# Refining a nanobody against UPF0235 protein A3H29_11520

The target is UPF0235 protein A3H29_11520, from an unclassified member of the Acidobacteriota. The binder is a nanobody, a single antibody domain that reaches its target mainly through three loops, CDR1, CDR2 and CDR3. Structures and binding outcomes here are all computed, not measured, so every effect on affinity is a prediction.

Target sequence: MLADPAAEMIAPAPGGVLLAVRIVPRAGRSGVAGIRDGALLVRVNAPPVEGAANAELIEVLARLLDVPKRAVTIVAGERSRLKRVRVEGMTVEDVNAKCRMPNAQ

Starting binder sequence: QVQLVESGGGVVQPGRSLRLSCAASGSTDSIVLMGWYRQAPGKQRELVASINSILLTTNYADSVKGRFTISRDNSKNTMYLQMNSLKPEDTAVYYCYARAFGGGGGSGLEPYDYWGQGTQVTVSS

Residues are numbered sequentially along each chain, not by an antibody scheme.

In the starting model, CDR2 supplies a greasy centre. Binder Ile54 and Leu55 cover target residues including Leu18, Leu19, Ala20 and Leu82. In CDR3, binder Arg99 forms salt bridges with target Asp4 and Asp37, while Phe101 lies against target Arg22 and Arg36. CDR1 adds Val32 and Leu33, and framework residues touch the target's first few residues.

Each candidate below changes the working design, meaning the best design so far.

## Y97M

The candidate swaps one CDR3 residue, Y97M, and predicted affinity is higher. Tyr97 rests on target Pro5 in the starting model; Met97 has no lasting contact with the target. The lost contact cannot explain the gain, so the cause stays open. The new model also shows binder Ser50 and Asn59 hydrogen bonding to target Asp4. Met97 joins the working design.

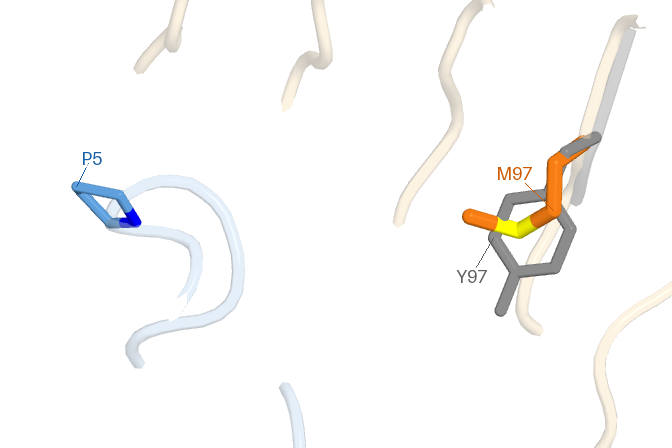
Close-up of Y97M, with the old side chain in gray, the new one in orange and target Pro5 in blue. Each close-up shows one of several predicted models, with close polar atoms joined by dashes; some don't hold up in repeat predictions, and the text doesn't count them.

## L33V, I54L and M97Y

This candidate combines L33V in CDR1, I54L in CDR2 and M97Y in CDR3, which restores the original tyrosine. Predicted affinity is lower. Leu33 touches target Ala6 and Ala7, but the shorter Val33 holds neither. Leu54 keeps its backbone hydrogen bond to Arg84 but trades contact with Leu82 for Lys83. Hydrogen bonds from Ser50 and Asn59 to Asp4 also disappear. The three changes cannot be separated, and the working design stands.

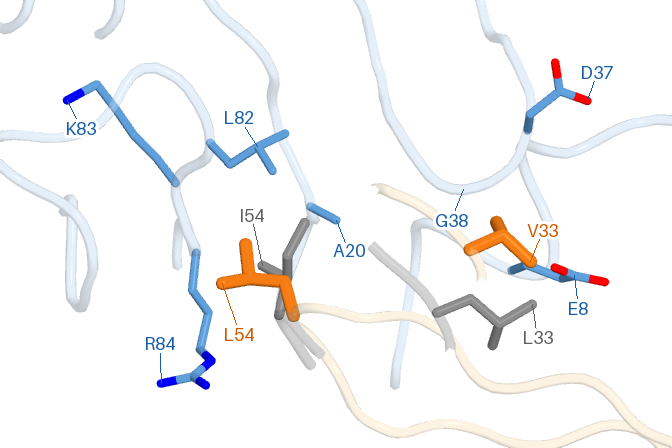
Close-up of L33V and I54L, with target residues including Ala20, Leu82, Lys83 and Arg84.

## N59I

With N59I in CDR2, the candidate has lower predicted affinity. Asn59 hydrogen bonds to target Asp4 and sits against Pro5; Ile59 keeps only the Pro5 contact. A likely reason is that isoleucine's hydrocarbon side chain cannot hydrogen bond to the acid. Ser50 loses its own bond to Asp4 as well. Asn59 stays.

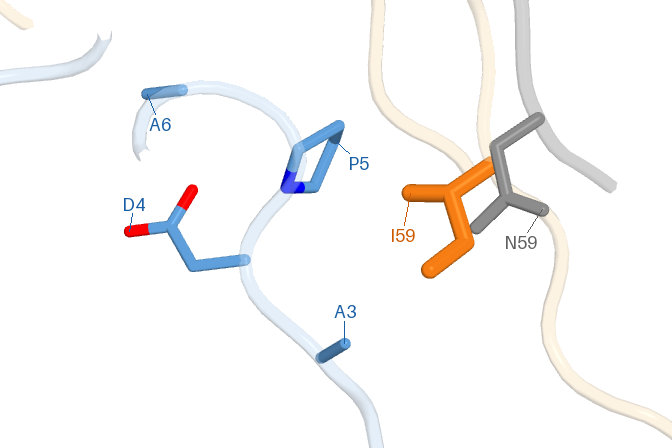
Close-up of N59I, with target Ala3, Asp4, Pro5 and Ala6.

## S50T, T58I and N59D

Three CDR2 changes arrive together here, S50T, T58I and N59D, and predicted affinity is much lower. In the working design, Ser50 and Asn59 both hydrogen bond to target Asp4, while Thr58 only grazes Ala6. None of the replacements keeps a steady contact. Asp59 would bring a negative charge towards the negative Asp4, which may contribute, though the trio hides each change's share. None is carried forward.

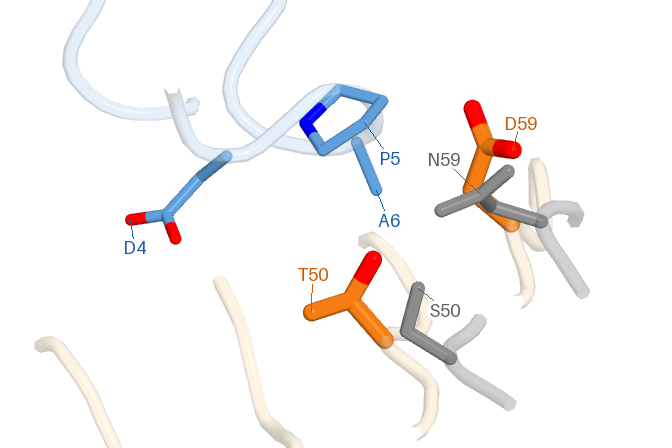
Close-up of S50T and N59D, with target Asp4, Pro5 and Ala6.

## L33F, L55F and G108N

The next candidate joins L33F in CDR1, L55F in CDR2 and G108N in CDR3; its predicted affinity is much lower. Leu55 normally nestles among target Met9, Ile10, Leu18, Leu19 and Ala20, and Leu33 meets Ala6 and Ala7. Gly108 makes only slight contact with Arg22. The model cannot place the new side chains reliably. Two bulky aromatic rings may be hard to accommodate, but no single change can be blamed. The working design is unchanged.

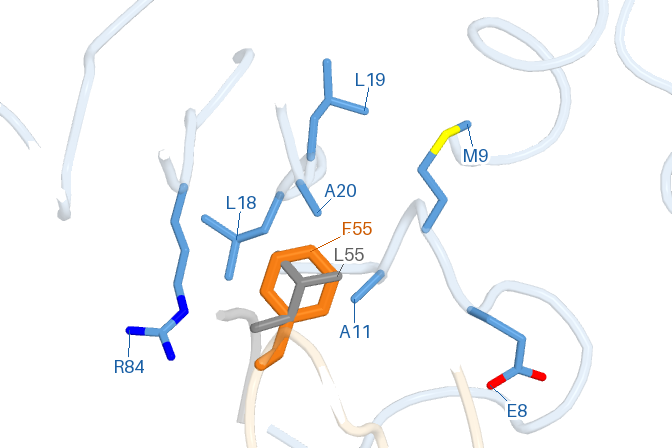
Close-up of L55F, with target residues including Met9, Leu18, Leu19 and Ala20.

## I54Y, L55W and G108D

Here I54Y and L55W enlarge neighbouring CDR2 side chains, and G108D puts an acid in CDR3. Predicted affinity is much lower. Ile54 and Leu55 together cover the greasy patch from target Met9 to Ala20, plus Leu82 and Arg84. With the changes, the binder's placement is no longer dependable, so the contacts say little about the cause. The large aromatic side chains may crowd the patch; Asp108 cannot be judged from this mixture. All three are set aside.

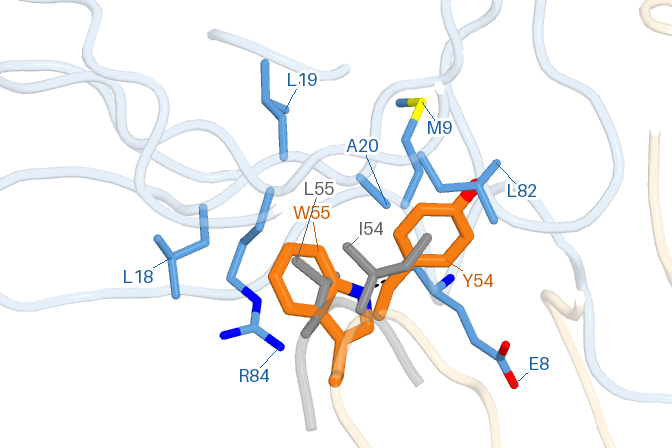
Close-up of I54Y and L55W, with target residues including Met9, Leu18, Leu19, Ala20, Leu82 and Arg84.

## T57N

For T57N, a single change in CDR2, predicted affinity is much lower. Thr57 makes only light contact with target Ala6 and Ala11. Asn57 gains a hydrogen bond to Glu8, but the binder shifts, and the bonds from Ser50 and Asn59 to Asp4 are lost. One new polar contact apparently does not repay that disruption. Thr57 remains.

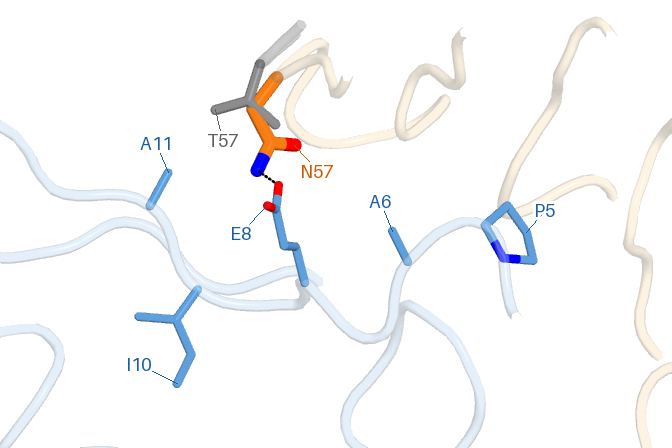
Close-up of T57N, with target residues including Ala6, Glu8 and Ala11.

## I54L

Tested alone, I54L in CDR2 gives a much lower predicted affinity. Leu54 still touches target Ala20 and Leu82 and keeps the backbone hydrogen bond to Arg84, but its side chain no longer rests on Arg84. Elsewhere, Ser50 loses Asp4 and Asn52 loses the backbone of Ala6. Leucine and isoleucine are equally greasy, so the difference may lie in their shape. Ile54 stays in the working design.

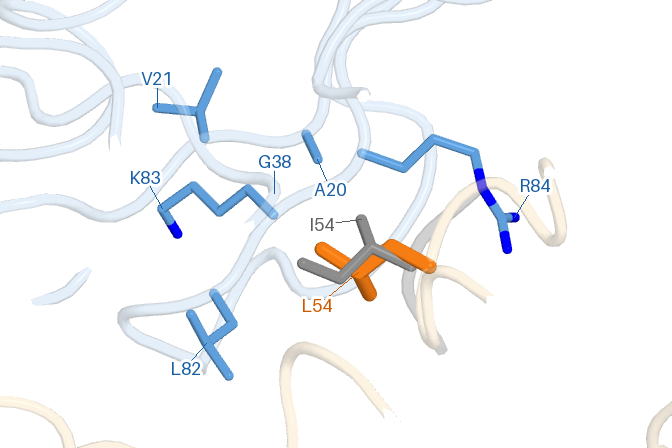
Close-up of I54L, with target residues including Ala20, Leu82, Lys83 and Arg84.

## V32I, S50K and N52Q

This candidate pairs V32I in CDR1 with S50K and N52Q in CDR2, and predicted affinity is much lower. Ile32 keeps Val32's contact with target Leu82. Lys50 gives up the bond to Asp4 for a salt bridge with Glu8, a sensible match of opposite charges. Gln52, however, bonds to the backbone of Gly38 instead of Ala6 and Glu8, and Asn59 loses Asp4. The new salt bridge does not appear to offset the wider losses. Nothing is kept.

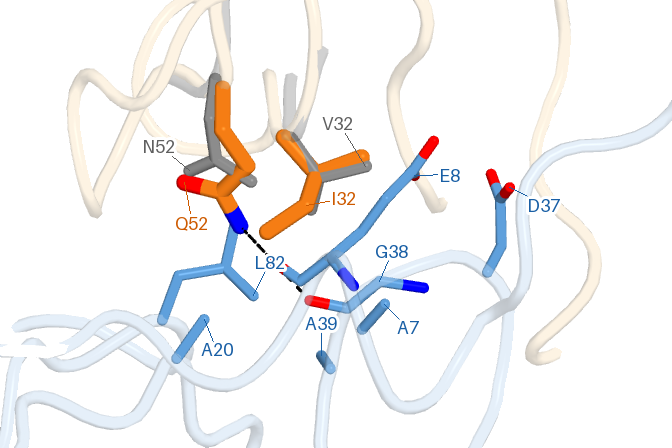
Close-up of V32I and N52Q, with target residues including Glu8, Gly38 and Leu82.

## T57L

T57L places a greasy side chain in CDR2, and predicted affinity is lower. Thr57 only skims target Ala6 and Ala11, whereas Leu57 settles more firmly on Ala11. That extra contact should help by itself, so the contacts do not explain the loss. Thr57 is retained.

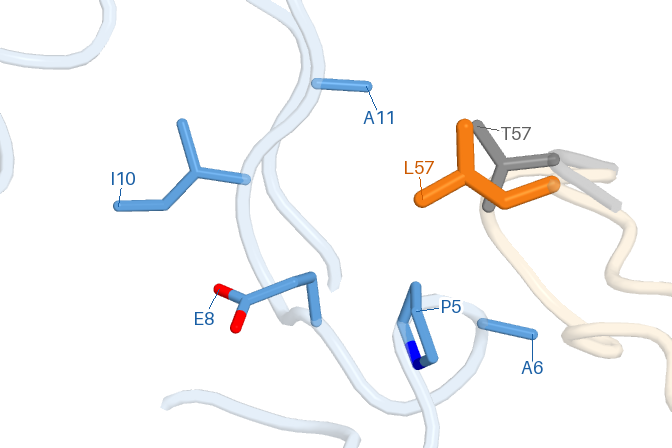
Close-up of T57L, with target residues including Ala6, Ile10 and Ala11.

## S50Y

The CDR2 change S50Y also lowers predicted affinity. Tyr50 covers target Pro5 and Ala6 and hydrogen bonds to the backbone of Ala6, more contact than Ser50 makes through its bond to Asp4. But the binder shifts, and Asn52 and Asn59 lose their bonds to Ala6 and Asp4. The larger side chain may displace its neighbours. Ser50 is kept.

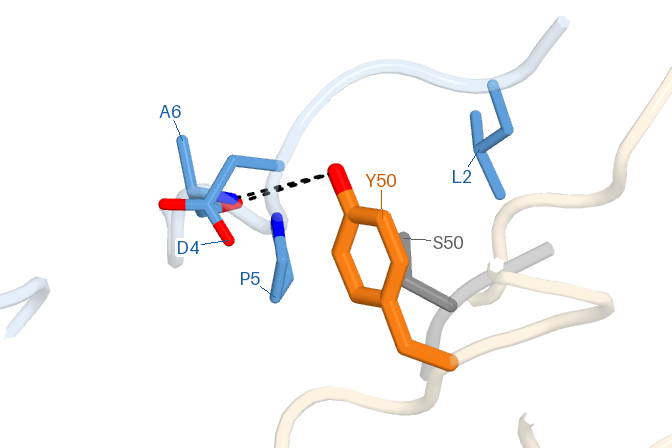
Close-up of S50Y, with target Leu2, Asp4, Pro5 and Ala6.

## N52S

N52S shortens a polar CDR2 side chain, and predicted affinity is much lower. Asn52 hydrogen bonds to the backbone of target Ala6 and Glu8. With Ser52, the model offers no trustworthy placement. Serine is still polar but smaller, so it may not span both partners. Asn52 stays.

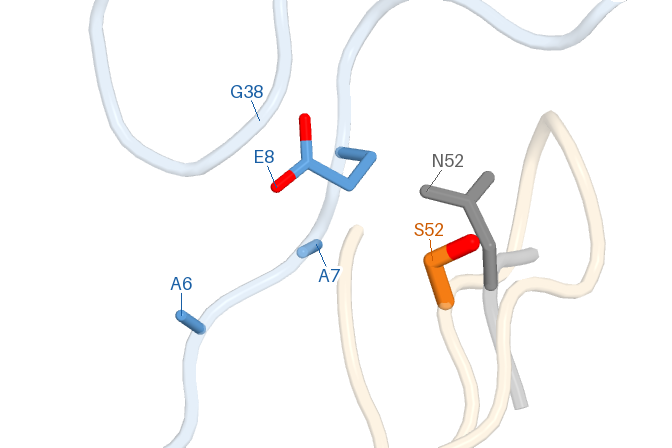
Close-up of N52S, with target Ala6, Ala7, Glu8 and Gly38.

## I54V, R99Q and G108D

This candidate combines I54V in CDR2 with R99Q and G108D in CDR3, and predicted affinity is higher. Val54 preserves every contact of Ile54: target Ala20, Leu82 and Arg84, including the backbone hydrogen bond. Gln99 gives up Arg99's salt bridge with Asp37, while Asp108 gains one with Arg22 and touches Val24. The opposite charges of Asp108 and Arg22 plausibly help, but the credit cannot be divided among the three. All of them enter the working design, alongside Met97.

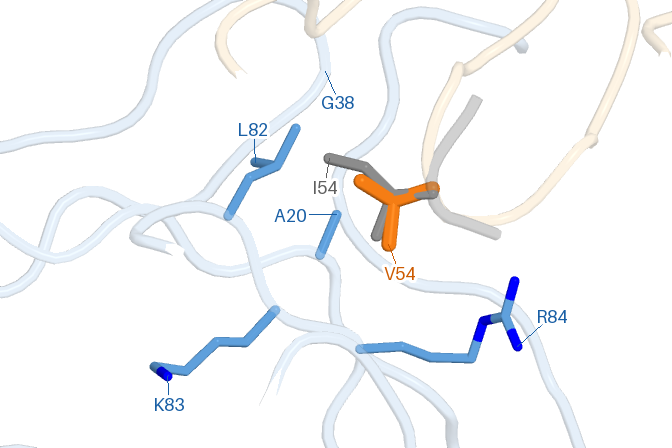
Close-up of I54V, with target residues including Ala20, Leu82 and Arg84.

## F101H

F101H alters the aromatic residue in CDR3, and predicted affinity is much lower. His101 touches the same target residues as Phe101: Arg22, Arg36 and Leu41. Nearby, though, Leu109 loses its backbone hydrogen bond to Arg36, and Glu110 loses its salt bridge there. Histidine is more polar and can carry positive charge, which may suit a site beside two arginines poorly. Phe101 remains.

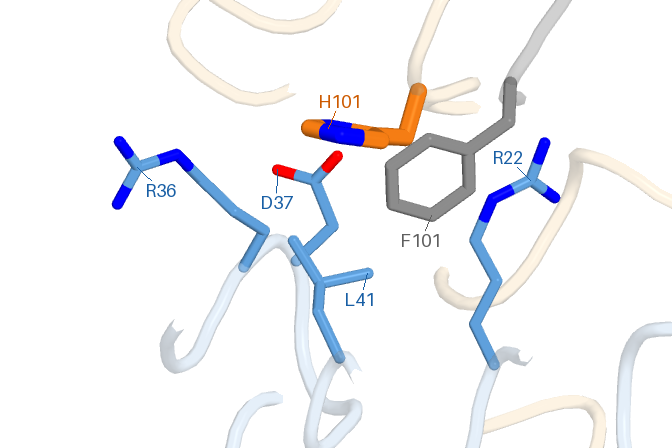
Close-up of F101H, with target Arg22, Arg36, Asp37 and Leu41.

## V32I, T57W and P111Y

With V32I in CDR1, T57W in CDR2 and P111Y in CDR3, the candidate has much lower predicted affinity. Val32 rests on target Ala39 and Leu82, Pro111 on Arg36, and Thr57 only brushes Pro5, Ala6 and Ala11. The changed binder has no dependable placement. Tryptophan's bulk may be too much at position 57, but the other two changes could matter equally. The working design stays as it is.

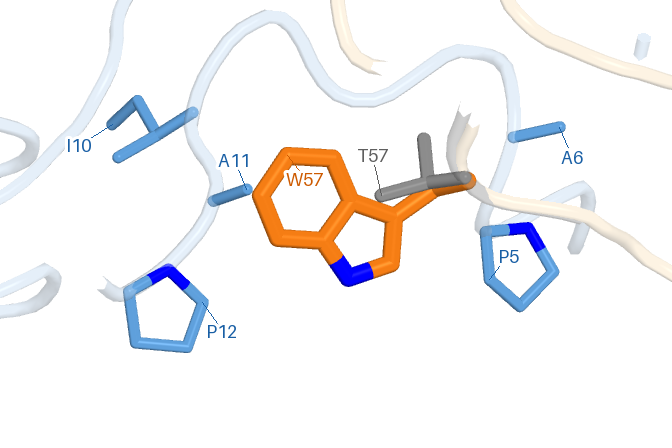
Close-up of T57W, laid onto the earlier design's pose, with target residues including Pro5, Ala6 and Ala11.

## N59Y

N59Y puts a large aromatic residue in CDR2, and predicted affinity is much lower. Asn59 hydrogen bonds to target Asp4 and lies against Asp4 and Pro5; Tyr59 has no steady contact with the target. Tyrosine can hydrogen bond too, so its greater size may be the obstacle. Asn59 is kept.

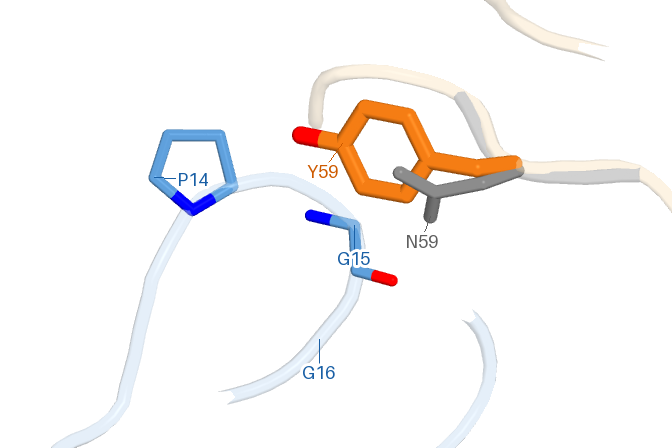
Close-up of N59Y, with the old binder laid onto the new pose and target Pro14, Gly15 and Gly16.

## The best design

The best design carries Y97M, I54V, R99Q and G108D. Its predicted affinity is much higher than the starting binder's, and its modelled interface has moderate confidence.

Final binder sequence: QVQLVESGGGVVQPGRSLRLSCAASGSTDSIVLMGWYRQAPGKQRELVASINSVLLTTNYADSVKGRFTISRDNSKNTMYLQMNSLKPEDTAVYYCMAQAFGGGGGSDLEPYDYWGQGTQVTVSS

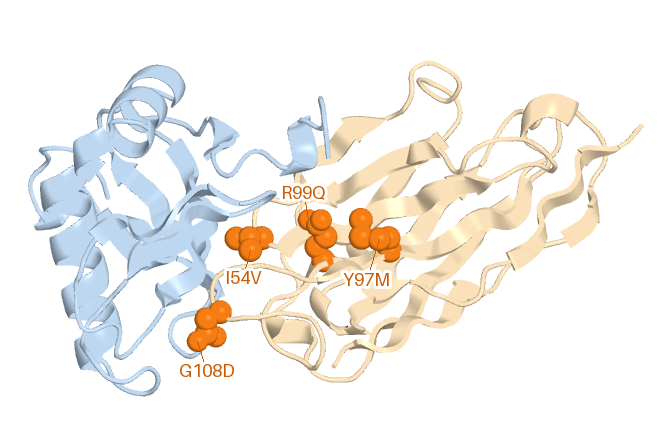
The whole final complex, with the target in pale blue, the binder in pale orange and the side chains that differ from the start as orange spheres.

## What this target wants from a binder

The predictions favor a compact, greasy CDR2 centre. Position 54 suits a branched side chain, isoleucine or valine, over target Ala20, Leu82 and Arg84; leucine alone does much worse. Leucine at 55 fills the neighbouring patch, and aromatic replacements fare badly, though only in combinations.

Around that centre, small polar residues matter. Asparagine at 52 reaches the target's backbone, and asparagine at 59 bonds to Asp4; no replacement tried at either position helps. Serine at 50 and threonine at 57 are also best left alone, even when a substitute gains a contact of its own.

In CDR3, the predictions favor phenylalanine at 101 beside Arg22 and Arg36, with acids nearby: Glu110 pairs with Arg36 and Asp108 with Arg22. The case for Asp108 is tentative, since it appears in one successful combination and one failed one. Methionine at 97 is favored over tyrosine for reasons the contacts do not show.

What to avoid is bulk in CDR2 and any trade of the Asp4 and backbone hydrogen bonds for one attractive new contact.